# Substitutions in a minibinder against the quinol monooxygenase YgiN

Target, YgiN from Alphaproteobacteria: MSKARLLVELDVIPDQADAFVAMFLSEFVSRSRTEDGCEQYELWRDPANPAKMTIIEVWRDQAALDVHLSQSWFGDWAPKMEAMQATPLVVRALASVED

Starting minibinder, 94 residues: MVLEGLSEEELKEALEELKRMVREILEKYPGSGVMVEVIAAIARRLEEGDKSVVDPEKIEGMKKILESAKAREIVKEAFKYLIEVLEALLKAQQ

Predicted starting complex, target first:
Amino acid sequence: MSKARLLVELDVIPDQADAFVAMFLSEFVSRSRTEDGCEQYELWRDPANPAKMTIIEVWRDQAALDVHLSQSWFGDWAPKMEAMQATPLVVRALASVED
Amino acid sequence: MVLEGLSEEELKEALEELKRMVREILEKYPGSGVMVEVIAAIARRLEEGDKSVVDPEKIEGMKKILESAKAREIVKEAFKYLIEVLEALLKAQQ
């Protein structure tokens, strides 16, 4: 089974960018990294435009990612995340050429 | 649409409709965000026979996502339909 790899692009409301990072680390990164099958879960930001960010995710397989996307705690935090976004997320599912 | 007492055939039809809706959304609006990914993930788990997603806490979480969503109406309608399917399955278990 191949890994599930995501690049999730988002633009945060600029004056909320630092608050977004703090919330995302506290509520999304900490929980996601405890999940079975999570191999990488990070938030990167463009140093030239700190409100432009990418979530980097690697999951052992599609089933592990499906469990992550079905977590009940998403209801507690996804609305708060969305309120800080300037635009909707763009999700890119990718495969490594070495998979 | 409110489905009471879903049969196995009715569930299969609902899952095919969800997959069709996701396909249409992605053809019109590539990169449609987390709600589309949630729909696809849950549909796959149900298709594989994983009934653990039929859970009141998970359904309530999905409703919170829908209430605050900034997504296009076509995405919100698909997400709402998924919630209705899950509620019908939950009711059938009781």

## The site

The site on YgiN combined a mostly helical stretch, from Q62 to A83, with a loop and strand running from Q85 to V91. It offered hydrophobic side chains, including V67, L69, F74 and V91, among polar ones such as D66, S70 and E82.

The binder met this surface mainly with helices 2 and 3. Helix 2 lay against target Q62 to S70 and reached target V91, while helix 3 covered target S72 to A78.

All structures and effects on binding described here were predicted by computation, and none was measured in a laboratory. Each round was compared with the parent sequence, meaning the best design up to that point. Substituted residues always belong to the binder.

## Round 1: G31F/I65E

G31, in a loop, lay at the fringe of target L89, V90 and V91. I65, on helix 3, rested against target F74, G75 and A78. With both replaced, predicted affinity fell sharply.

No reliable bound arrangement emerged. A carboxylate is costly to bury beside an aromatic ring, and phenylalanine may not have fitted a glycine's place, so either substitution could have been responsible.

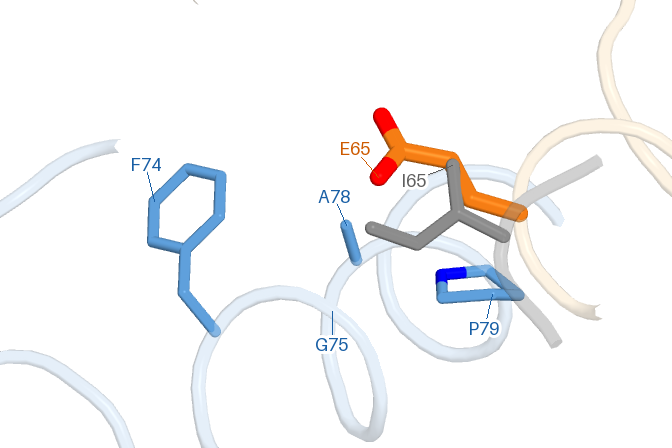
I65E beside target F74, G75, A78 and P79, with the old side chain in gray, the new one in orange and target residues in blue. Only one of the repeated predictions is pictured each time, with dashes for its possible hydrogen bonds; the discussion ignores those that don't recur across predictions.

## Round 2: R45L/K64N

On helix 2, R45 lay against target D66 and V67 and hydrogen-bonded to target S70. On helix 3, K64 contacted target G75 and formed a salt bridge with target D76. Predicted binding was much stronger, and this variant became the parent sequence.

L45 kept the packing against target D66 and V67, while N64 only grazed the surface. The hydrogen bond and salt bridge disappeared, as did a bond from binder K58 to the backbone of target S70. Exposed polar interactions often yield little because water competes for them, and leucine may have covered the target valine at a lower desolvation cost. Neither substitution was tested alone.

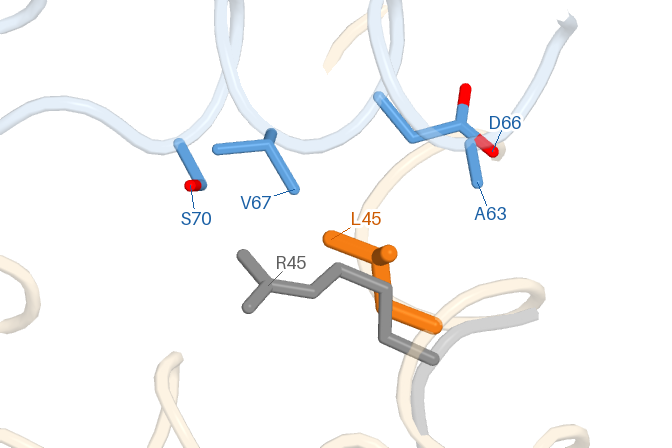
R45L with target A63, D66, V67 and S70.

## Round 3: V34I/E37H

Both positions were on helix 2, where V34 touched target F74 and E37 touched target V91. Predicted affinity was essentially unchanged, and the parent sequence was kept.

I34 reached target L69 and L89 as well as F74, H37 stayed on target V91, and binder E57 gained contact with target S72. The broader packing brought no evident benefit.

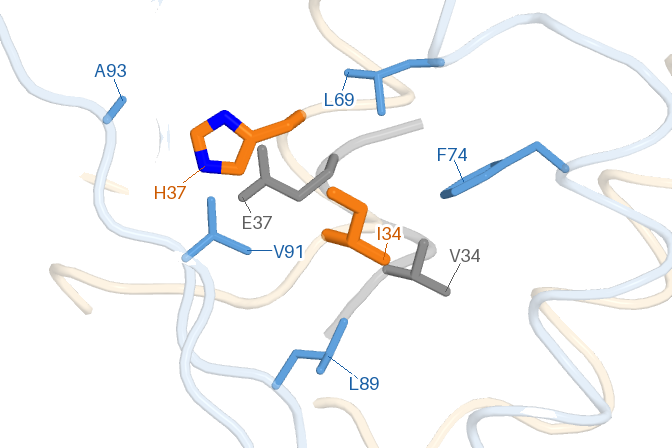
V34I/E37H among target L69, F74, L89, V91 and A93.

## Round 4: V53A

The loop residue V53 made only glancing contact with target S70. Shortening it to alanine was predicted to be severely damaging.

The binder could no longer be placed with confidence. So marginal a contact does not explain this, though valine may have supported the binder's own fold between helices 2 and 3.

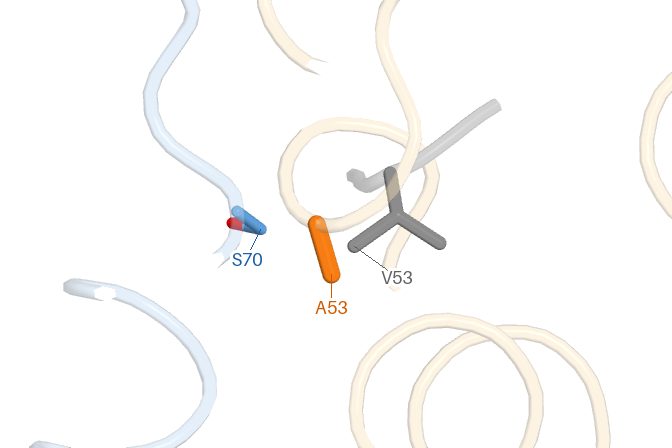
V53A near target S70, with the variant overlaid on the parent's pose.

## Round 5: L45H/K58L

L45 on helix 2 covered target D66 and V67, and K58 on helix 3 lay along target S70 and S72. The pair of substitutions gave weaker predicted binding.

H45 retained the packing and hydrogen-bonded to target S70 and the backbone of target D66. L58 kept only target S70, and binder I42 lost its contact with that serine. As with arginine at position 45, hydrogen bonding may not have repaid the burial of a polar group, although K58L could also account for the decline.

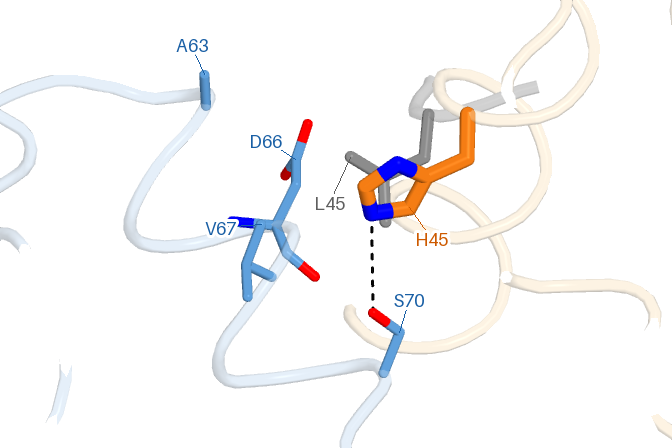
L45H with target A63, D66, V67 and S70.

## Round 6: G33V/A41F

G33, in a loop, brushed target L89, while A41 on helix 2 sat against target D66 and L69. Enlarging both caused a large fall in predicted affinity.

There was no dependable complex to inspect. Small residues let backbones approach closely, so added bulk at either position may have held the binder off the surface.

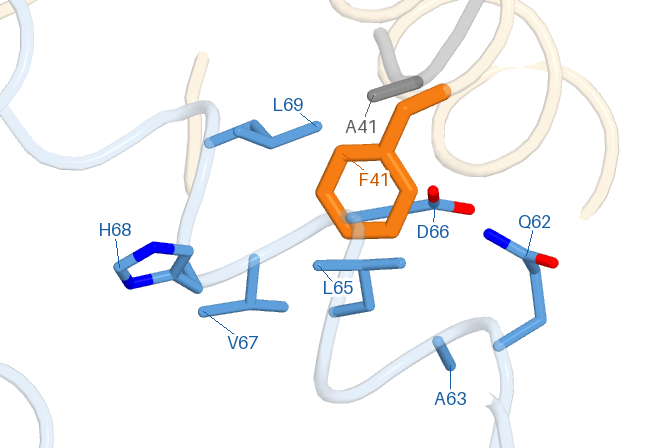
A41F overlaid on the parent's pose, with target residues including Q62, L65, D66 and L69.

## Round 7: R44Y/N64H

R44 on helix 2 contacted target Q62 and formed a salt bridge with target D66. N64 on helix 3 skimmed target G75, D76 and P79. Predicted binding became far weaker.

The variant had no well-defined placement. Tyrosine cannot supply a positive charge to the target aspartate, which is a plausible cause, but an effect of H64 cannot be excluded.

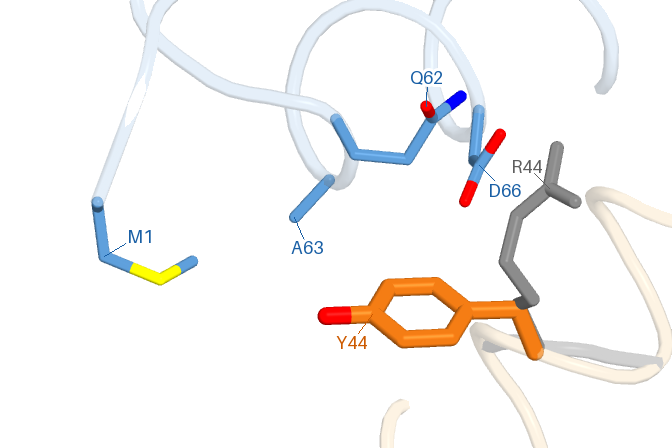
R44Y superimposed on the parent's pose, near target M1, Q62, A63 and D66.

## Round 8: V38I

V38 on helix 2 only just reached target L69 and F74. With isoleucine there, predicted affinity rose, and V38I was carried forward alongside R45L/K64N.

I38 now packed against target L69, and binder I65 gained contact with target F74. The extra methylene group probably filled a small hydrophobic gap while preserving valine's branched shape. As the sole substitution, it could be credited with the gain.

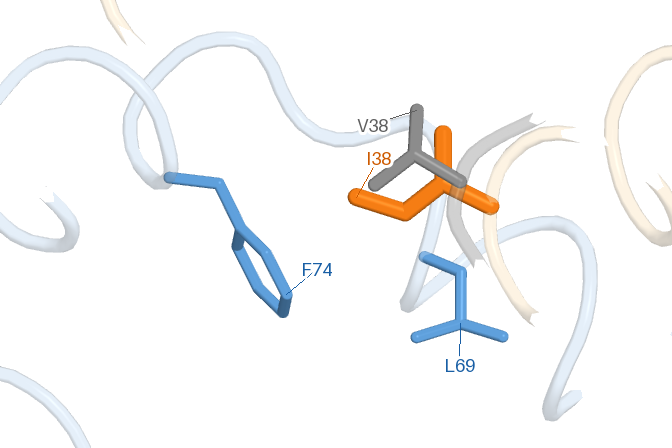
V38I next to target L69 and F74.

## Round 9: S32F

S32 occupied a loop at the edge of target L89 and V91. Phenylalanine here was predicted to be highly damaging.

No trustworthy binding mode was found. Although the nearby target residues were hydrophobic, the loop may have lacked room for a ring or needed serine to hold its shape.

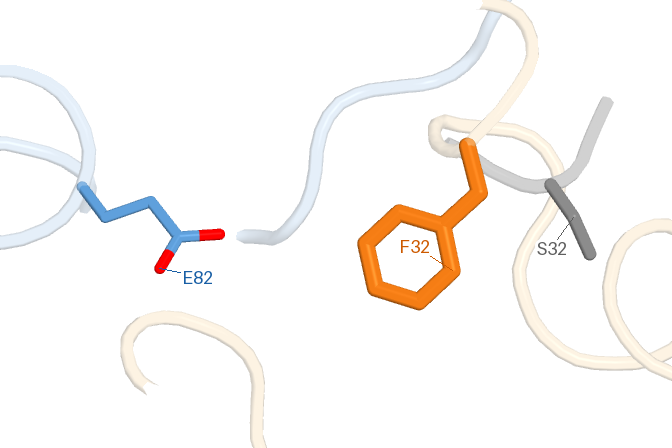
S32F overlaid on the parent's pose, with target E82.

## Round 10: I65L

In this parent sequence, I65 on helix 3 pressed against target F74 and G75. Exchanging it for its isomer lowered predicted affinity.

L65 lost that packing and made only faint contact with target A78, P79 and E82. Leucine is similarly hydrophobic but branches one carbon farther from the backbone, so this patch appeared to select for shape.

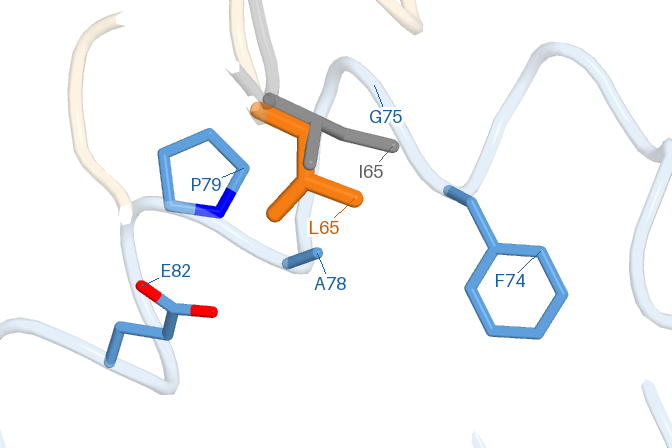
I65L with target F74, G75, A78, P79 and E82.

## Round 11: A69H/K70R

These neighboring loop residues both faced target E82: A69 touched it lightly, and K70 hydrogen-bonded to its backbone. The variant's predicted binding was much weaker.

Its position on the target was uncertain. Arginine preserved the charge but has a different bonding geometry from lysine, and histidine added bulk. Either might have disturbed the loop.

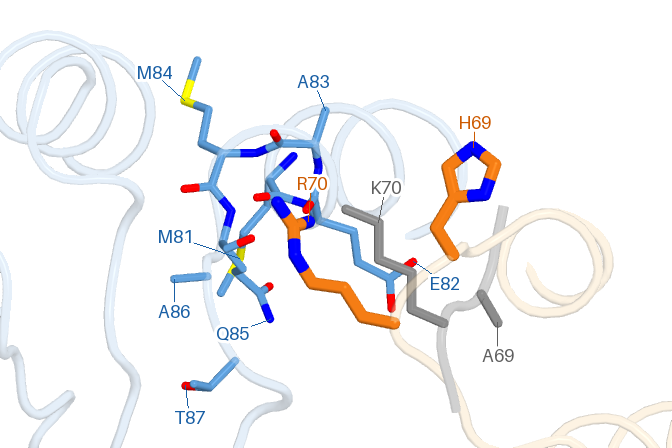
A69H/K70R superimposed on the parent's pose, beside target M81 through T87.

## Round 12: R44Q/G61Q

R44 on helix 2 still touched target Q62 and paired with target D66, while G61 on helix 3 lay just within reach of target S72 and G75. Predicted affinity dropped steeply with glutamine at both positions.

New contacts could not be assigned reliably. Loss of the charge at 44 and crowding at 61 were both reasonable explanations.

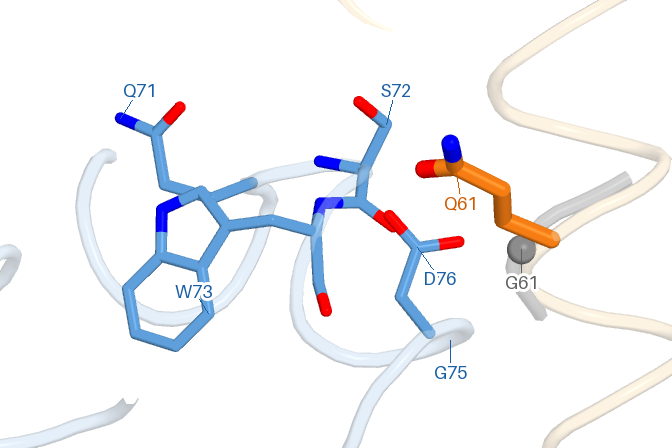
G61Q overlaid on the parent's pose, with target Q71, S72, W73, G75 and D76.

## Round 13: E37W/I65V

E37 on helix 2 leaned on target V91, and I65 on helix 3 on target F74 and G75. Together, the substitutions were predicted to be very damaging.

W37 remained on target V91, but V65 contacted target P79 in place of the earlier partners, and binder K58 lost target S72. As with leucine, the shift away from target F74 suggested a poorer fit at 65, though the large tryptophan may have contributed.

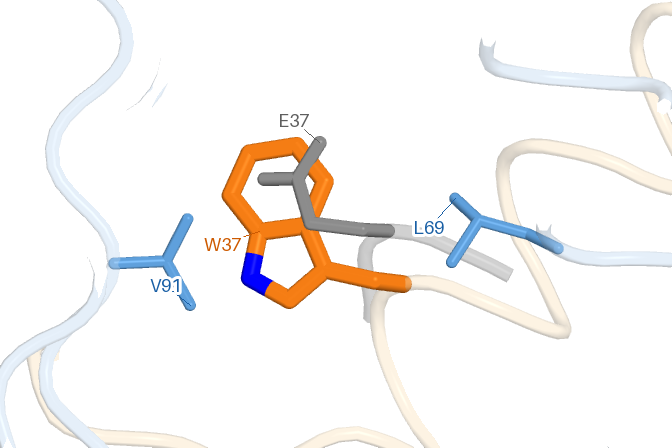
E37W beside target L69 and V91.

## Round 14: R44N/K70E

R44 on helix 2 engaged target Q62 and D66, and the loop residue K70 bonded to the backbone of target E82. Replacing them left predicted binding far weaker.

No convincing complex formed in the prediction. Removing one positive charge and reversing another probably suited these acidic surroundings poorly, but the two effects could not be separated.

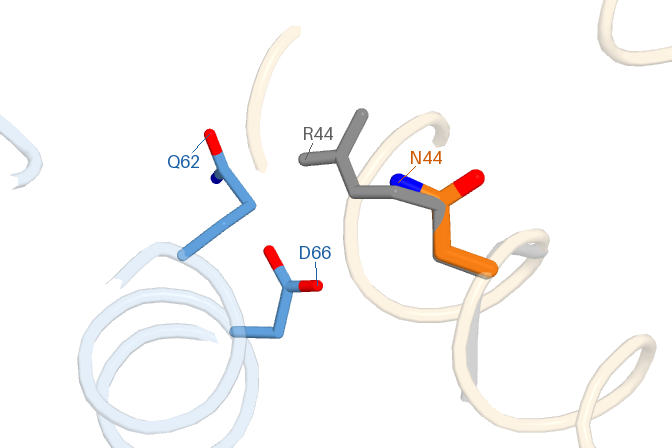
R44N superimposed on the parent's pose, near target Q62 and D66.

## Round 15: E57S/K70N

E57 on helix 3 grazed target S72, while K70 made its hydrogen bond from the loop to the backbone of target E82. A large fall in predicted affinity followed.

The bound geometry was unresolved. Asparagine may have been too short to replace lysine. Every variant altered at 70 fared badly, although each also carried another substitution.

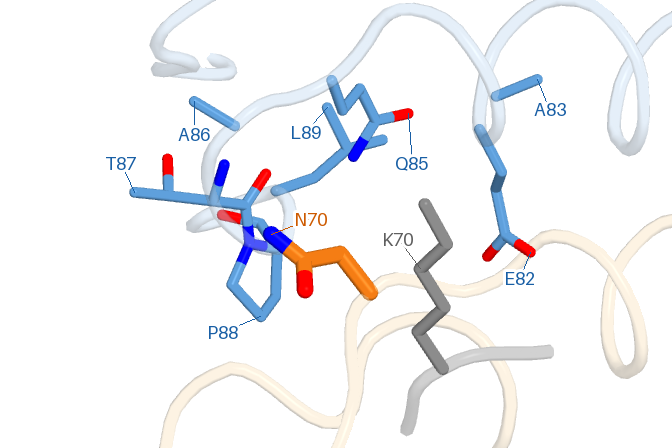
K70N overlaid on the parent's pose, with target residues including E82, A83, Q85 and L89.

## Round 16: E37H/E48R

On helix 2, E37 contacted target V91, whereas E48 had no consistent partner on the target. The combination was predicted to be advantageous, and both substitutions entered the parent sequence.

H37 kept the contact with target V91. R48 packed against target A63 and formed a salt bridge with target D66, against which binder R44 now also packed. Turning a negative charge into a positive one near this aspartate likely helped. The neutral result of V34I/E37H fitted that reading, but E48R was never isolated.

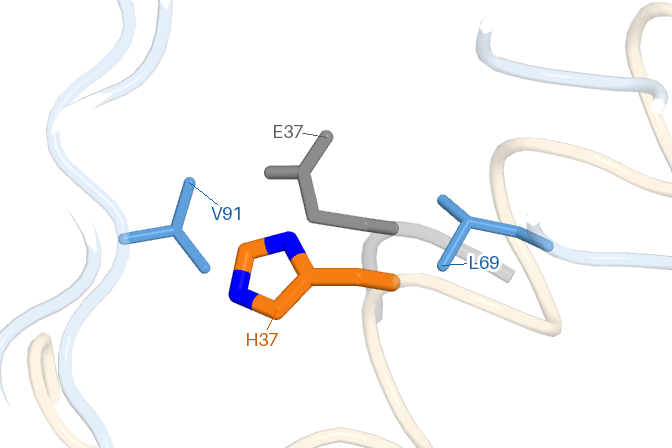
E37H with target L69 and V91.

## Round 17: G61N/N64K

On helix 3, G61 lightly touched target S72 and G75, and N64 skimmed target G75 and P79. Predicted affinity fell.

N61 made only marginal contact with target S72 and D76, and K64 did not recover its original salt bridge. Binder V34 and I38 gained packing on target F74, but binder I65 lost it, and binder K58 lost target S72. This pattern suggested that helix 3 had shifted unfavorably.

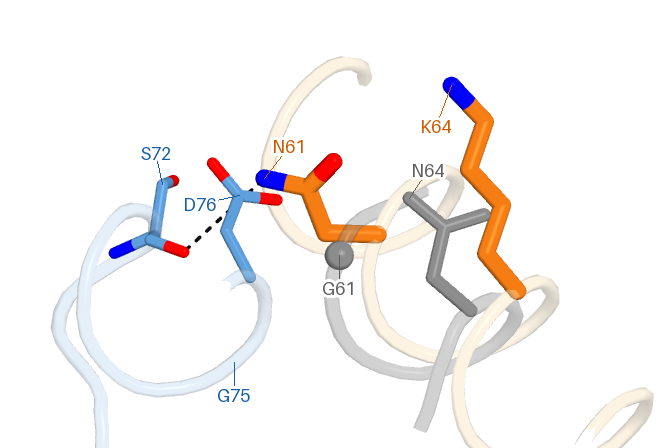
G61N/N64K facing target S72, G75 and D76.

## Round 18: K58E/A69F

K58 on helix 3 rested on target S72, and A69 in the loop brushed target E82. Predicted binding was much weaker than for the parent sequence.

E58 still touched target S72, and F69 packed against target E82, so the contacts did not explain the loss. Charge reversal near an acidic surface, or an aromatic ring beside a carboxylate, might have been costly.

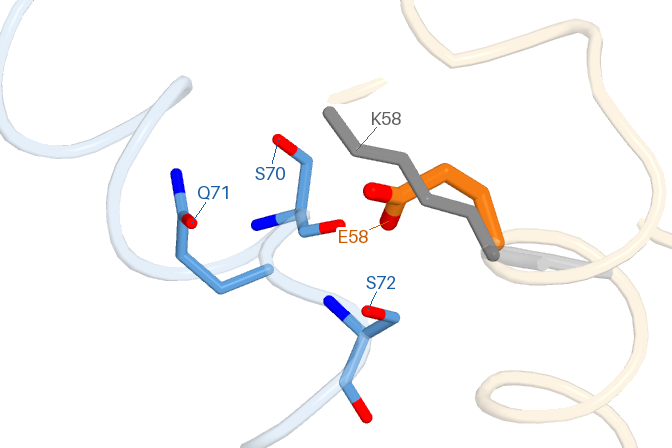
K58E beside target S70, Q71 and S72.

## The best design: E37H/V38I/R45L/E48R/K64N

The variant from round 16 ranked highest, with a confidently modelled interface and far stronger predicted binding than the starting design.

Its sequence: MVLEGLSEEELKEALEELKRMVREILEKYPGSGVMVHIIAAIARLLERGDKSVVDPEKIEGMKNILESAKAREIVKEAFKYLIEVLEALLKAQQ

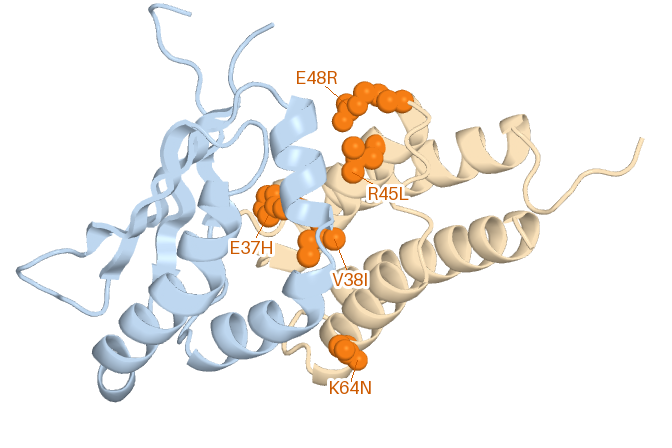
The whole final complex, with the target in pale blue, the binder in pale orange and side chains that differ from the start as orange spheres.

## What this target wants from a binder

Along helix 2, the predictions favored compact hydrophobic packing next to positive charge. Isoleucine at 38 reached target L69, a small alanine at 41 fitted against target D66 and L69, and leucine at 45 covered target V67. Arginines at 44 and 48 both paired with target D66. Position 37, on target V91, accommodated glutamate or histidine, and position 34 appeared to accept valine or isoleucine.

On helix 3, they favored isoleucine at 65 against target F74, G75, A78 and P79, where even leucine lowered predicted affinity. The best design also had lysine at 58 on target S72, glycine at 61 and asparagine at 64, though evidence for these came only from paired substitutions. In the loops, it retained S32, V53, K70 and G33, whose backbone hydrogen-bonded to that of target L89.

The predictions argued most directly against a bulky ring at 32, trimming V53 and altering the branching at 65. Paired substitutions also cautioned against enlarging positions 31, 33, 41, 61 or 69, and against replacing R44, K58 or K70. Added contacts or hydrogen bonds did not ensure stronger predicted binding, which seemed to depend more on side chains whose shape and charge matched the local surface.